User: The target is 5-hydroxyisourate hydrolase from Callorhinchus milii.

Target sequence: MSIRRLQRVQDHFLTVKGKDSAACSMPTSPLTTHILNTAQGVPAASVAISISRLESQGWTEVAKGITNSDGRCPGLFTPQTFSAGTYKMQFETGDYWQSLQQSSVYPYVQIVFNISDVSQKYHIALLLSPFSYTTYRGS

Starting minibinder: SLEEEIRMVERMIADTQRETRNLKRYLAGLSEGEEAYDYIKEAIPDHERRERRLQRELYELKAQQ

Here is the predicted structure of the unmutated complex.
Amino acid sequence: MSIRRLQRVQDHFLTVKGKDSAACSMPTSPLTTHILNTAQGVPAASVAISISRLESQGWTEVAKGITNSDGRCPGLFTPQTFSAGTYKMQFETGDYWQSLQQSSVYPYVQIVFNISDVSQKYHIALLLSPFSYTTYRGS
Amino acid sequence: SLEEEIRMVERMIADTQRETRNLKRYLAGLSEGEEAYDYIKEAIPDHERRERRLQRELYELKAQQ
């Protein structure tokens, strides 16, 4: 269905579509993450995440959030200006395993990476088990 | 001890095998357009390579007994 056909109908339904659809438009985020619990084969929900950018005086936190039931954190990082630099994502995986009544040798996981091309999308996937983790960078 | 190292590597192999099965099951529930499809599909051969390295390590440890 084309936008132009919807626009004529939309003059009547703008309130309904604006209520239900337009507010649900996903902003384009340059930096996203996804966490999977490979030991159980499920997304890792309720994992606290922070993002920091390295500045002249050290790390400055620029975002924080908690993963949803899909192991994602939509809207975690939506800056007005996406700047090049060195970034760090910290995942509170020790608390995650503790909430499942399991232990891990890792109290948390940090992934440090450089962003030089701000026109690209950066997706950081984290696959967890109690004794190991693996990260994949997607685009 | 050598026996403790052998048991640790055996547990790591079993964990890796279970994780590979979980990844395959998770992938079977995904469509090719989903973002997770690509990195799960990449993670499976990575896990299979890890298992092969662990099996070789186990063989070498058992040869020291």
């Amino acid at each position: 269905m084309s936008i132009r056909r919807l626009q004529r109908v939309q003059d009547h339904f703008l309130t309904v579509k604006g209520k239900d659809s337009a507010a649900c438009s996903m902003p384009t985020s340059p930096l996203t993450t996804h966490i999977l619990n490979t030991a159980q084969g499920v997304p890792a929900a309720s994992v606290a995440i922070s993002i920091s950018r390295l500045e002249s005086q050290g790390w400055t936190e620029v975002a924080k959030g908690i993963t949803n039931s899909d192991g994602r954190c939509p809207g975690l990082f939506t800056p007005q200006t996406f700047s090049a630099g060195t970034y760090k994502m910290q995942f509170e995986t020790g608390d995650y395993w503790q909430s499942l009544q399991q232990s891990s040798v890792y109290p948390y996981v940090q992934i440090v990476f450089n962003i030089s091309d701000v026109s690209q999308k950066y997706h950081i996937a984290l696959l967890l088990s109690p004794f190991s983790y693996t990260t994949y960078r997607g685009s | 001890s050598l026996e403790e190292e052998i048991r640790m590597v055996e547990r790591m192999i079993a964990d890796t095998q279970r994780e590979t099965r979980n990844l395959k099951r998770y992938l079977a529930g995904l469509s090719e357009g989903e973002e997770a499809y690509d990195y799960i599909k990449e993670a499976i051969p990575d896990h299979e390579r890890r298992e092969r390295r662990l099996q070789r390590e186990l063989y070498e440890l058992k040869a020291q007994q």

Expert: All structures and outcomes here are a structural model's predictions, plausible but untested by experiment.

User: What does aspartate in place of the binder's Glu34 do?

Expert: It is expected to help. In the binder's loop, Glu34 has no lasting contact with the target, whereas Asp34 forms a salt bridge with target Arg72. The shorter side chain probably holds the same charge in a better spot. Binder Tyr26 also gains packing and a hydrogen bond with target His34, though binder Glu19 loses its bond to target Ser129. This mutant becomes the parent sequence.

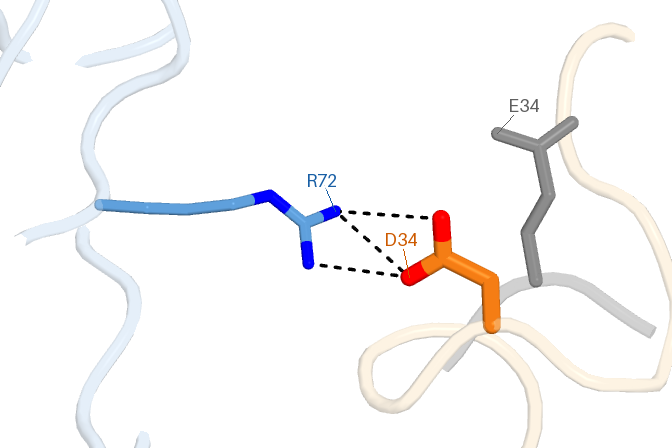
Aspartate in place of Glu34 beside target Arg72, with the old side chain gray, the new one orange and target residues blue. In every panel, a dashed line is a polar contact in that particular model; only those that persist from model to model count as bonds in the text.

User: What about alanine in place of Leu30 and lysine in place of Glu35?

Expert: This mutant is a poorer predicted binder, so the parent sequence stays. Loop position 30 has no stable target contact either way. Lys35 still rests against target His123 and reaches target Ser139, but lacks glutamate's hydrogen bond to target Thr32. A positive charge near target Arg72 may be unfavorable, though neither change is tested alone.

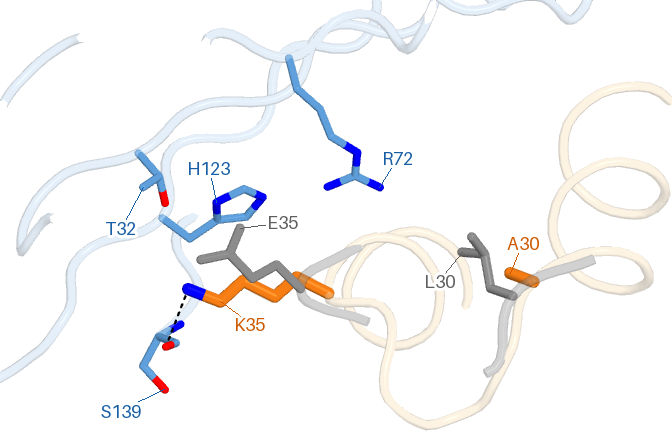
Lysine in place of Glu35 and alanine in place of Leu30, with target Thr32, Arg72, His123 and Ser139.

User: And arginine in place of Glu4?

Expert: Predicted binding is about the same. Neither residue engages the target from this spot early in the first helix, which probably explains why reversing the charge matters little. Glu4 stays.

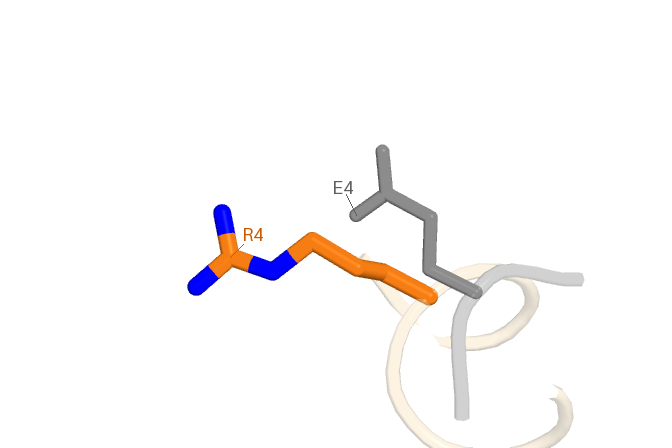
Arginine in place of Glu4, with no target residue near enough to draw.

User: How about aspartate in place of Glu42 with leucine in place of Ala43?

Expert: The pair is expected to hurt badly and is dropped. Both original residues, on the second helix, lie against target Tyr136. The mutant cannot be placed reliably on the target, so its contacts are unknown. Leucine may crowd a space suited to alanine, or aspartate may fall short of the ring.

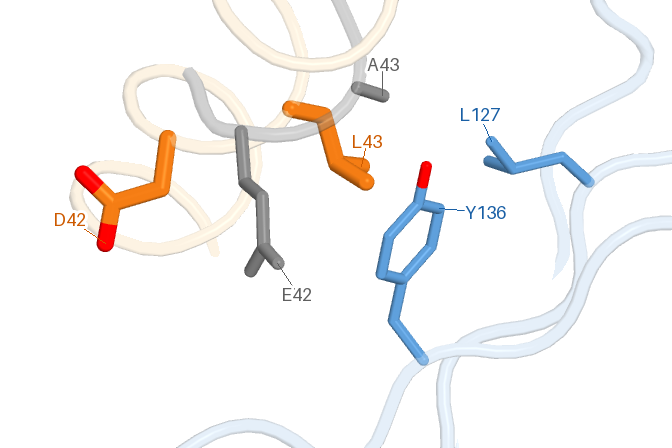
Leucine in place of Ala43 and aspartate in place of Glu42, with target Leu127 and Tyr136.

User: What happens with phenylalanine in place of both Leu27 and His47, asparagine in place of Asp34, and methionine in place of Gln64?

Expert: This is expected to be a stronger binder, and all four changes enter the parent sequence. On the second helix, Phe47 meets target Leu127, a hydrophobic contact that histidine lacks. Asn34 holds target Arg72 by a hydrogen bond instead of a salt bridge, while positions 27 and 64 remain out of steady contact. Phe47 is a plausible contributor, but its share is not isolated.

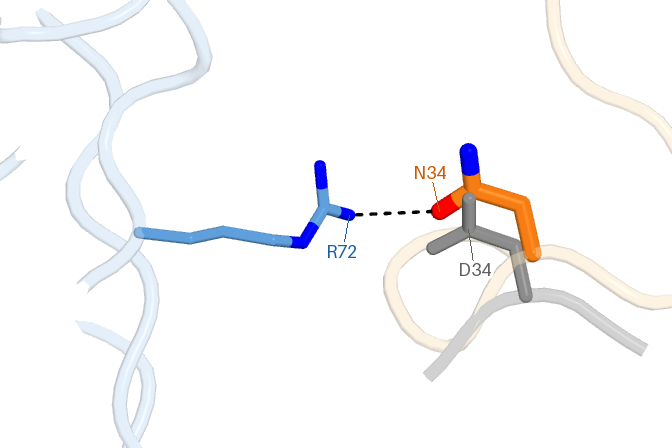
Asparagine in place of Asp34, with target Arg72.

User: What does glutamine in place of Glu48 do?

Expert: It is expected to make little difference and is not kept. This second-helix position has no persistent partner on the target, with or without its charge.

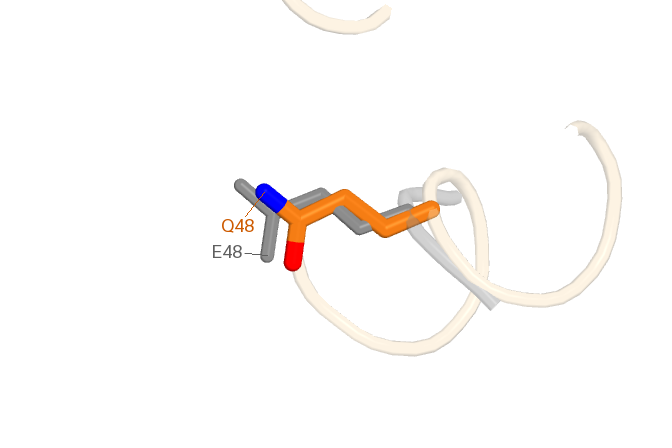
Glutamine in place of Glu48, with no target residue close enough to show.

User: And aspartate in place of Asn34 with arginine in place of Lys62?

Expert: The result is a better predicted binder and becomes the parent sequence. Asp34 restores its salt bridge with target Arg72, while binder Glu35 trades its own bridge to that arginine for a hydrogen bond to target Thr32. Binder Tyr26 again bonds to target His34. Neither residue at 62 engages the target, so aspartate is the likelier cause, although the changes come together.

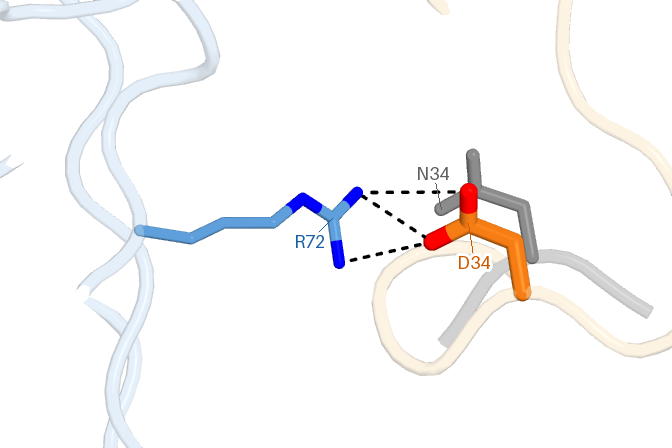
Aspartate in place of Asn34, with target Arg72.

User: How does glutamine in place of Glu42 fare?

Expert: Binding is expected to stay much the same, and Glu42 remains. Glutamine lies against target Tyr136 as glutamate does, suggesting that this contact depends more on the side chain's shape than on its charge.

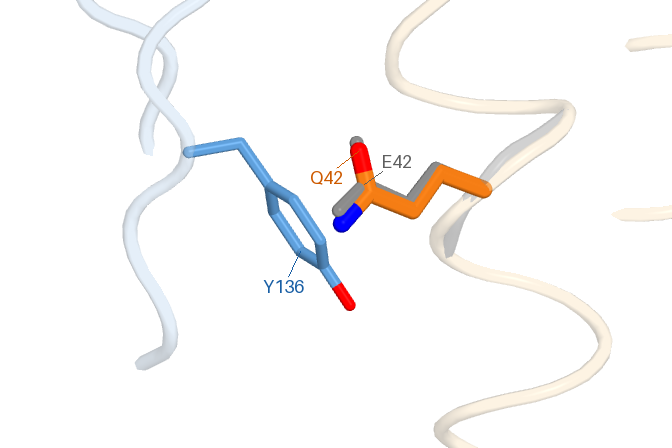
Glutamine in place of Glu42 beside target Tyr136, with the old binder overlaid on the new pose.

User: What about glutamine in place of Asp38?

Expert: This is a roughly equal predicted binder and is not carried forward. Asp38, on the second helix, only grazes target Ser139, and glutamine finds no lasting contact. Binder Glu42 also slips off target Tyr136, apparently at little cost.

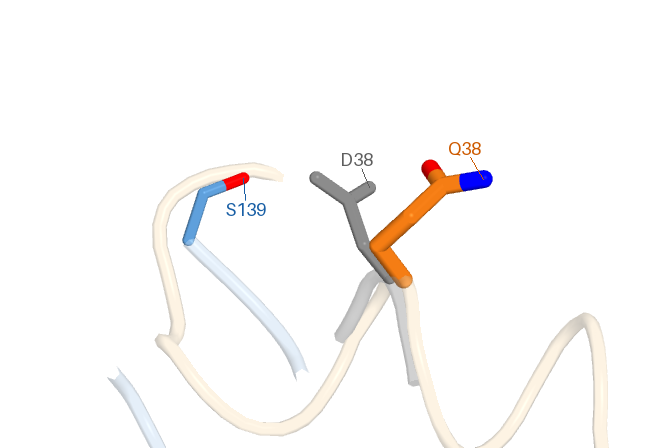
Glutamine in place of Asp38, with target Ser139.

User: What comes of serine in place of Leu23, aspartate in place of Glu42, glycine in place of Asp46 and methionine in place of Arg50?

Expert: This mutant is expected to be a much weaker binder and is set aside. In the parent sequence, Leu23 sits against target Thr38 and Leu127, Glu42 and Asp46 contact target Tyr136, and Arg50 hydrogen-bonds to target Thr134. No dependable bound arrangement emerges for the mutant. Stripping several contacts at once could explain that, and glycine may also loosen the helix.

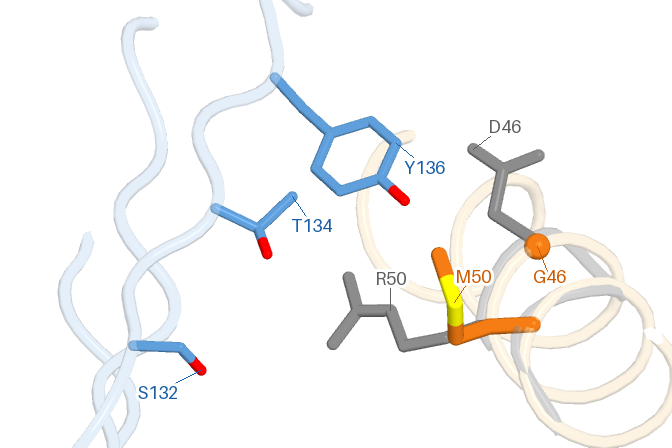
Methionine in place of Arg50 and glycine in place of Asp46, overlaid on the parent's pose with target Ser132, Thr134 and Tyr136.

User: And valine in place of Asp15, aspartate in place of Asn22, lysine in place of Glu42 and phenylalanine in place of Ala43?

Expert: Together they are expected to hurt greatly, and none is kept. In the parent sequence, Asp15 brushes target Phe131, Asn22 bonds to the backbone of target Thr38 and Ala39, and Glu42 and Ala43 meet target Tyr136. The mutant's placement is too uncertain to assign contacts. Aspartate cannot donate hydrogen bonds as asparagine does, and phenylalanine may be too bulky, but the cause is unresolved.

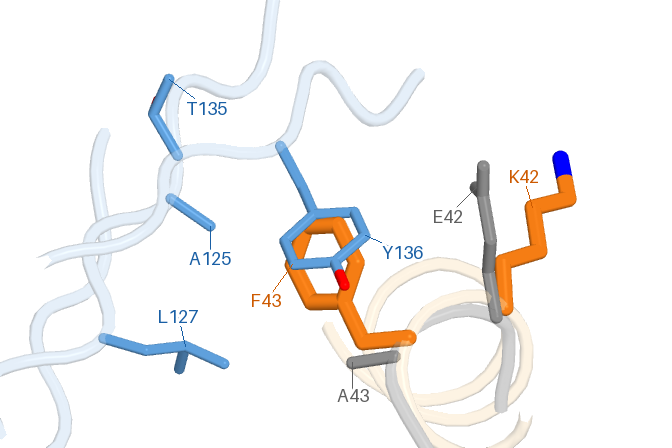
Phenylalanine in place of Ala43 and lysine in place of Glu42, overlaid on the parent's pose with target Ala125, Leu127, Thr135 and Tyr136.

User: How about glycine in place of Asp38 with glutamate in place of Phe47?

Expert: That gives a far poorer predicted binder, so the parent sequence stands. Glu47 loses phenylalanine's contact with target Leu127, and Gly38 gives up a marginal one with target Ser139. Hydrogen bonds to target Thr32, Thr38 and Thr134 also disappear. A carboxylate probably suits the leucine surface badly, though glycine in the helix may share the blame.

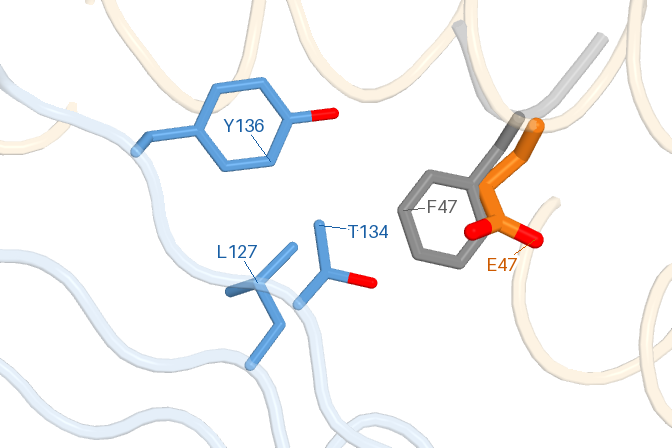
Glutamate in place of Phe47, with target Leu127, Thr134 and Tyr136.

User: What does glutamate in place of Ala36 do?

Expert: It is expected to hurt, and Ala36 stays. Alanine, early in the second helix, only skims target His34 and Arg72. Glutamate forms a salt bridge with that arginine, as binder Glu35 now does too, but binder Tyr26 loses its hold on target His34 and Pro43. The extra charge pairing seems not to repay that loss.

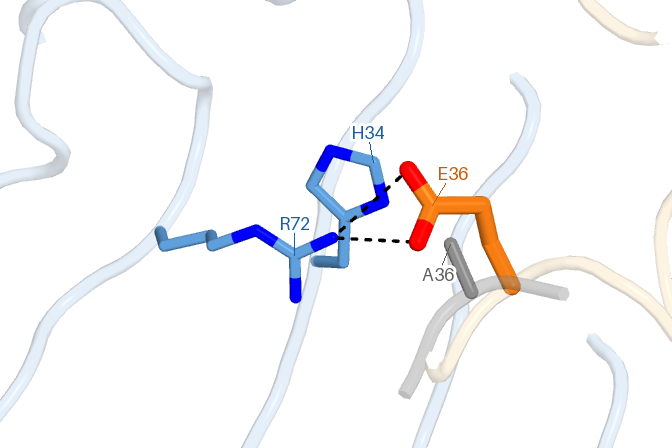
Glutamate in place of Ala36, with target His34 and Arg72.

User: And aspartate in place of Glu35?

Expert: No real change in binding is expected, so Glu35 remains. Aspartate stays against target His123 and exchanges the hydrogen bond to target Thr32 for a salt bridge with target Arg72, while binder Tyr26 loses its bond to target His34. Gains and losses may roughly cancel.

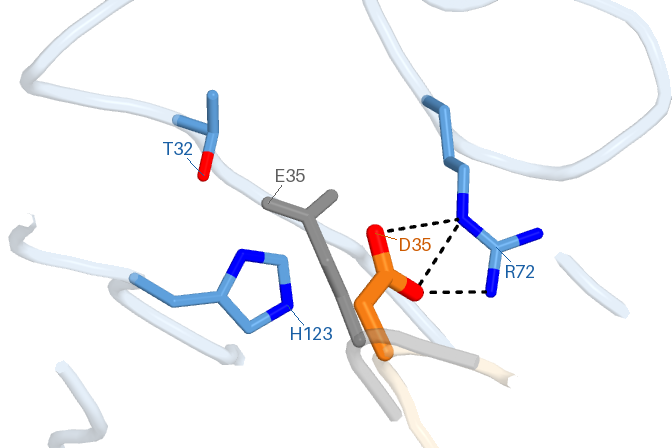
Aspartate in place of Glu35, with target Thr32, Arg72 and His123.

User: What about aspartate in place of Glu19 with phenylalanine in place of Leu23?

Expert: This is expected to be a far weaker binder and is not adopted. Both first-helix positions keep their partners, target Thr38 for each and target Leu127 for position 23, so the local contacts do not explain it. Elsewhere, hydrogen bonds to target His34 and Thr32 vanish, perhaps because the altered side chains seat the helix differently.

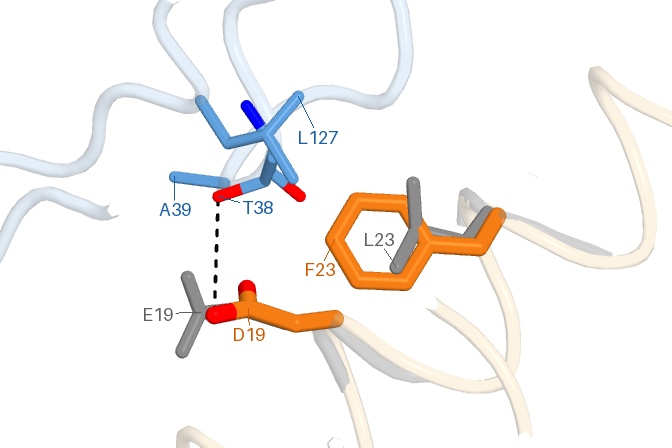
Aspartate in place of Glu19 and phenylalanine in place of Leu23 near target Thr38, Ala39 and Leu127, with the old binder overlaid on the new pose.

User: How does serine in place of Asn22 fare?

Expert: It makes a poorer predicted binder, so Asn22 is retained. From the first helix, asparagine hydrogen-bonds to the backbone of target Thr38 and Ala39 and nestles against target Gly41. Serine keeps only the bond to Thr38, probably being too short to span this target loop.

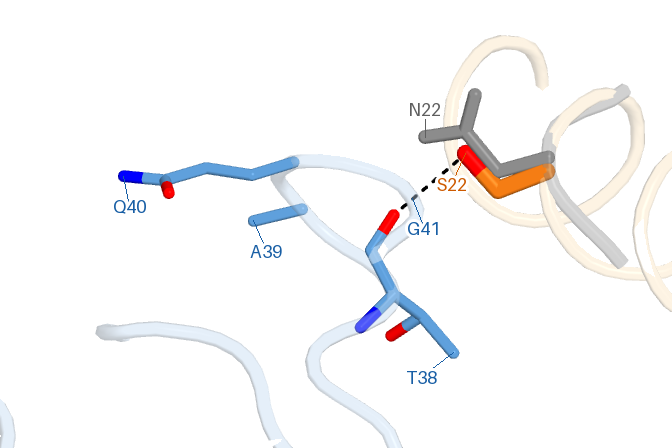
Serine in place of Asn22, with target Thr38, Ala39, Gln40 and Gly41.

User: What happens with phenylalanine in place of Leu23, leucine in place of Asp34, alanine in place of Glu42 and tyrosine in place of Phe47?

Expert: The combination is expected to hurt severely and is discarded. It alters residues that contact target Thr38, Arg72, Leu127 and Tyr136, and yields no trustworthy complex. Leucine cannot form Asp34's salt bridge, and the larger side chains at 23 and 47 may fit poorly around target Leu127, but no single change can be blamed.

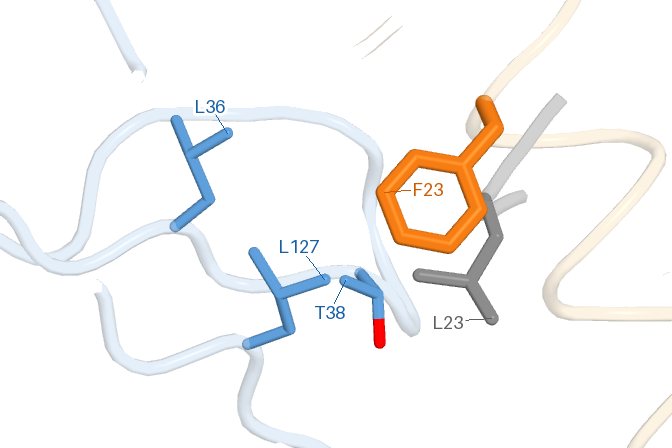
Phenylalanine in place of Leu23, with target Leu36, Thr38 and Leu127.

User: And phenylalanine in place of Ala43 alone?

Expert: A much weaker binder is expected, and Ala43 stays. Alanine touches only target Tyr136, while the ring also reaches target Leu127 and Thr134. However, the binder shifts, taking its Tyr39 off Leu127 and its Glu42 off Tyr136. A small residue here probably lets the helix lie close to the target's strands, which also fits the earlier mutants carrying leucine or phenylalanine here.

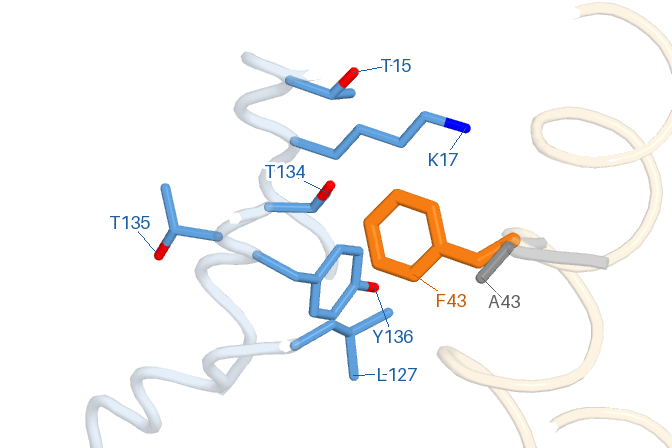
Phenylalanine in place of Ala43 near target Thr15, Lys17, Leu127, Thr134, Thr135 and Tyr136, with the old binder overlaid on the new pose.

User: What does tyrosine in place of Ile40 do?

Expert: It gives a far poorer predicted binder and is not kept. Ile40, on the second helix, scarcely reaches target Leu36. Tyrosine presses against target His34, Leu36 and Leu127 and hydrogen-bonds to the histidine. Meanwhile binder Tyr39 loses its own bond to His34 and its contact with Leu127, and reaches target Gly138. The new ring appears to displace a better-placed neighbor.

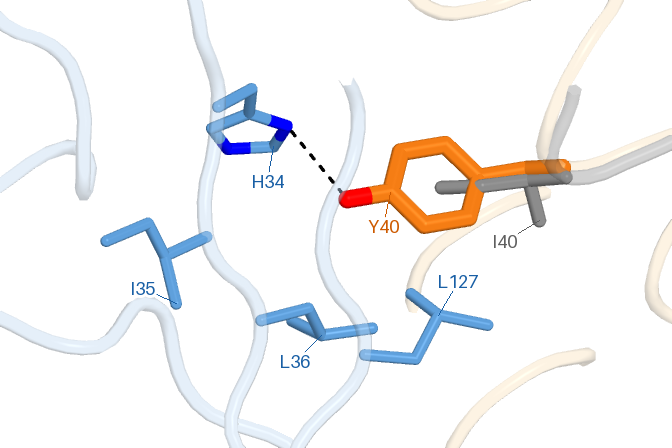
Tyrosine in place of Ile40 near target His34, Ile35, Leu36 and Leu127, with the old binder overlaid on the new pose.

User: Where does that leave the design?

Expert: The best overall is the current parent sequence, a far better predicted binder than the start. It carries Phe27, Asp34, Phe47, Arg62 and Met64, of which only Asp34 and Phe47 steadily contact the target.

Its sequence: SLEEEIRMVERMIADTQRETRNLKRYFAGLSEGDEAYDYIKEAIPDFERRERRLQRELYELRAMQ

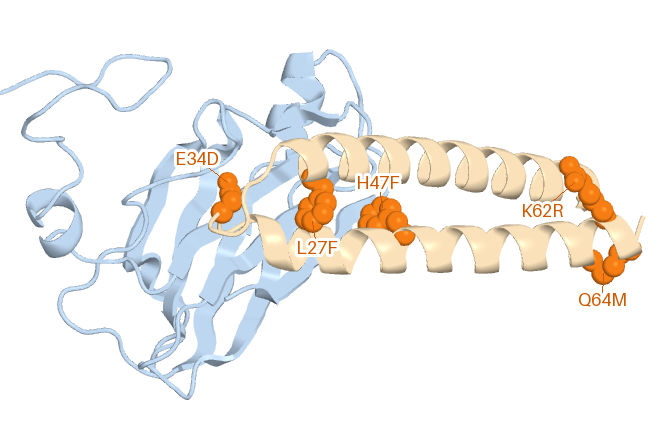
The whole final complex, with the target pale blue, the binder pale orange and side chains that differ from the start as orange spheres.

User: What does this target want from a binder?

Expert: The predictions favor aromatic and hydrophobic side chains across the target's strands: binder Tyr26 and Tyr39 packing and hydrogen-bonding at target His34, and binder Leu23, Tyr39 and Phe47 covering target Leu127. Against target Tyr136, they favor a small Ala43, flanked by hydrogen-bonding Asp46 and either glutamate or glutamine at 42.

Polar contacts line the edges. Binder Asp34 pairs with target Arg72, an acidic residue at 35 lies against target His123, binder Glu19 and Asn22 hold the target loop around Thr38, and binder Arg50 bonds to target Thr134.

The predictions disfavor bulk at binder position 43, tyrosine at 40, glutamate at 36 and serine at 22. Less certainly, since they appear only alongside other changes, lysine at 35, glutamate at 47 and phenylalanine at 23 also look unfavorable. Added contacts are not expected to help when they push Tyr26 or Tyr39 off their partners.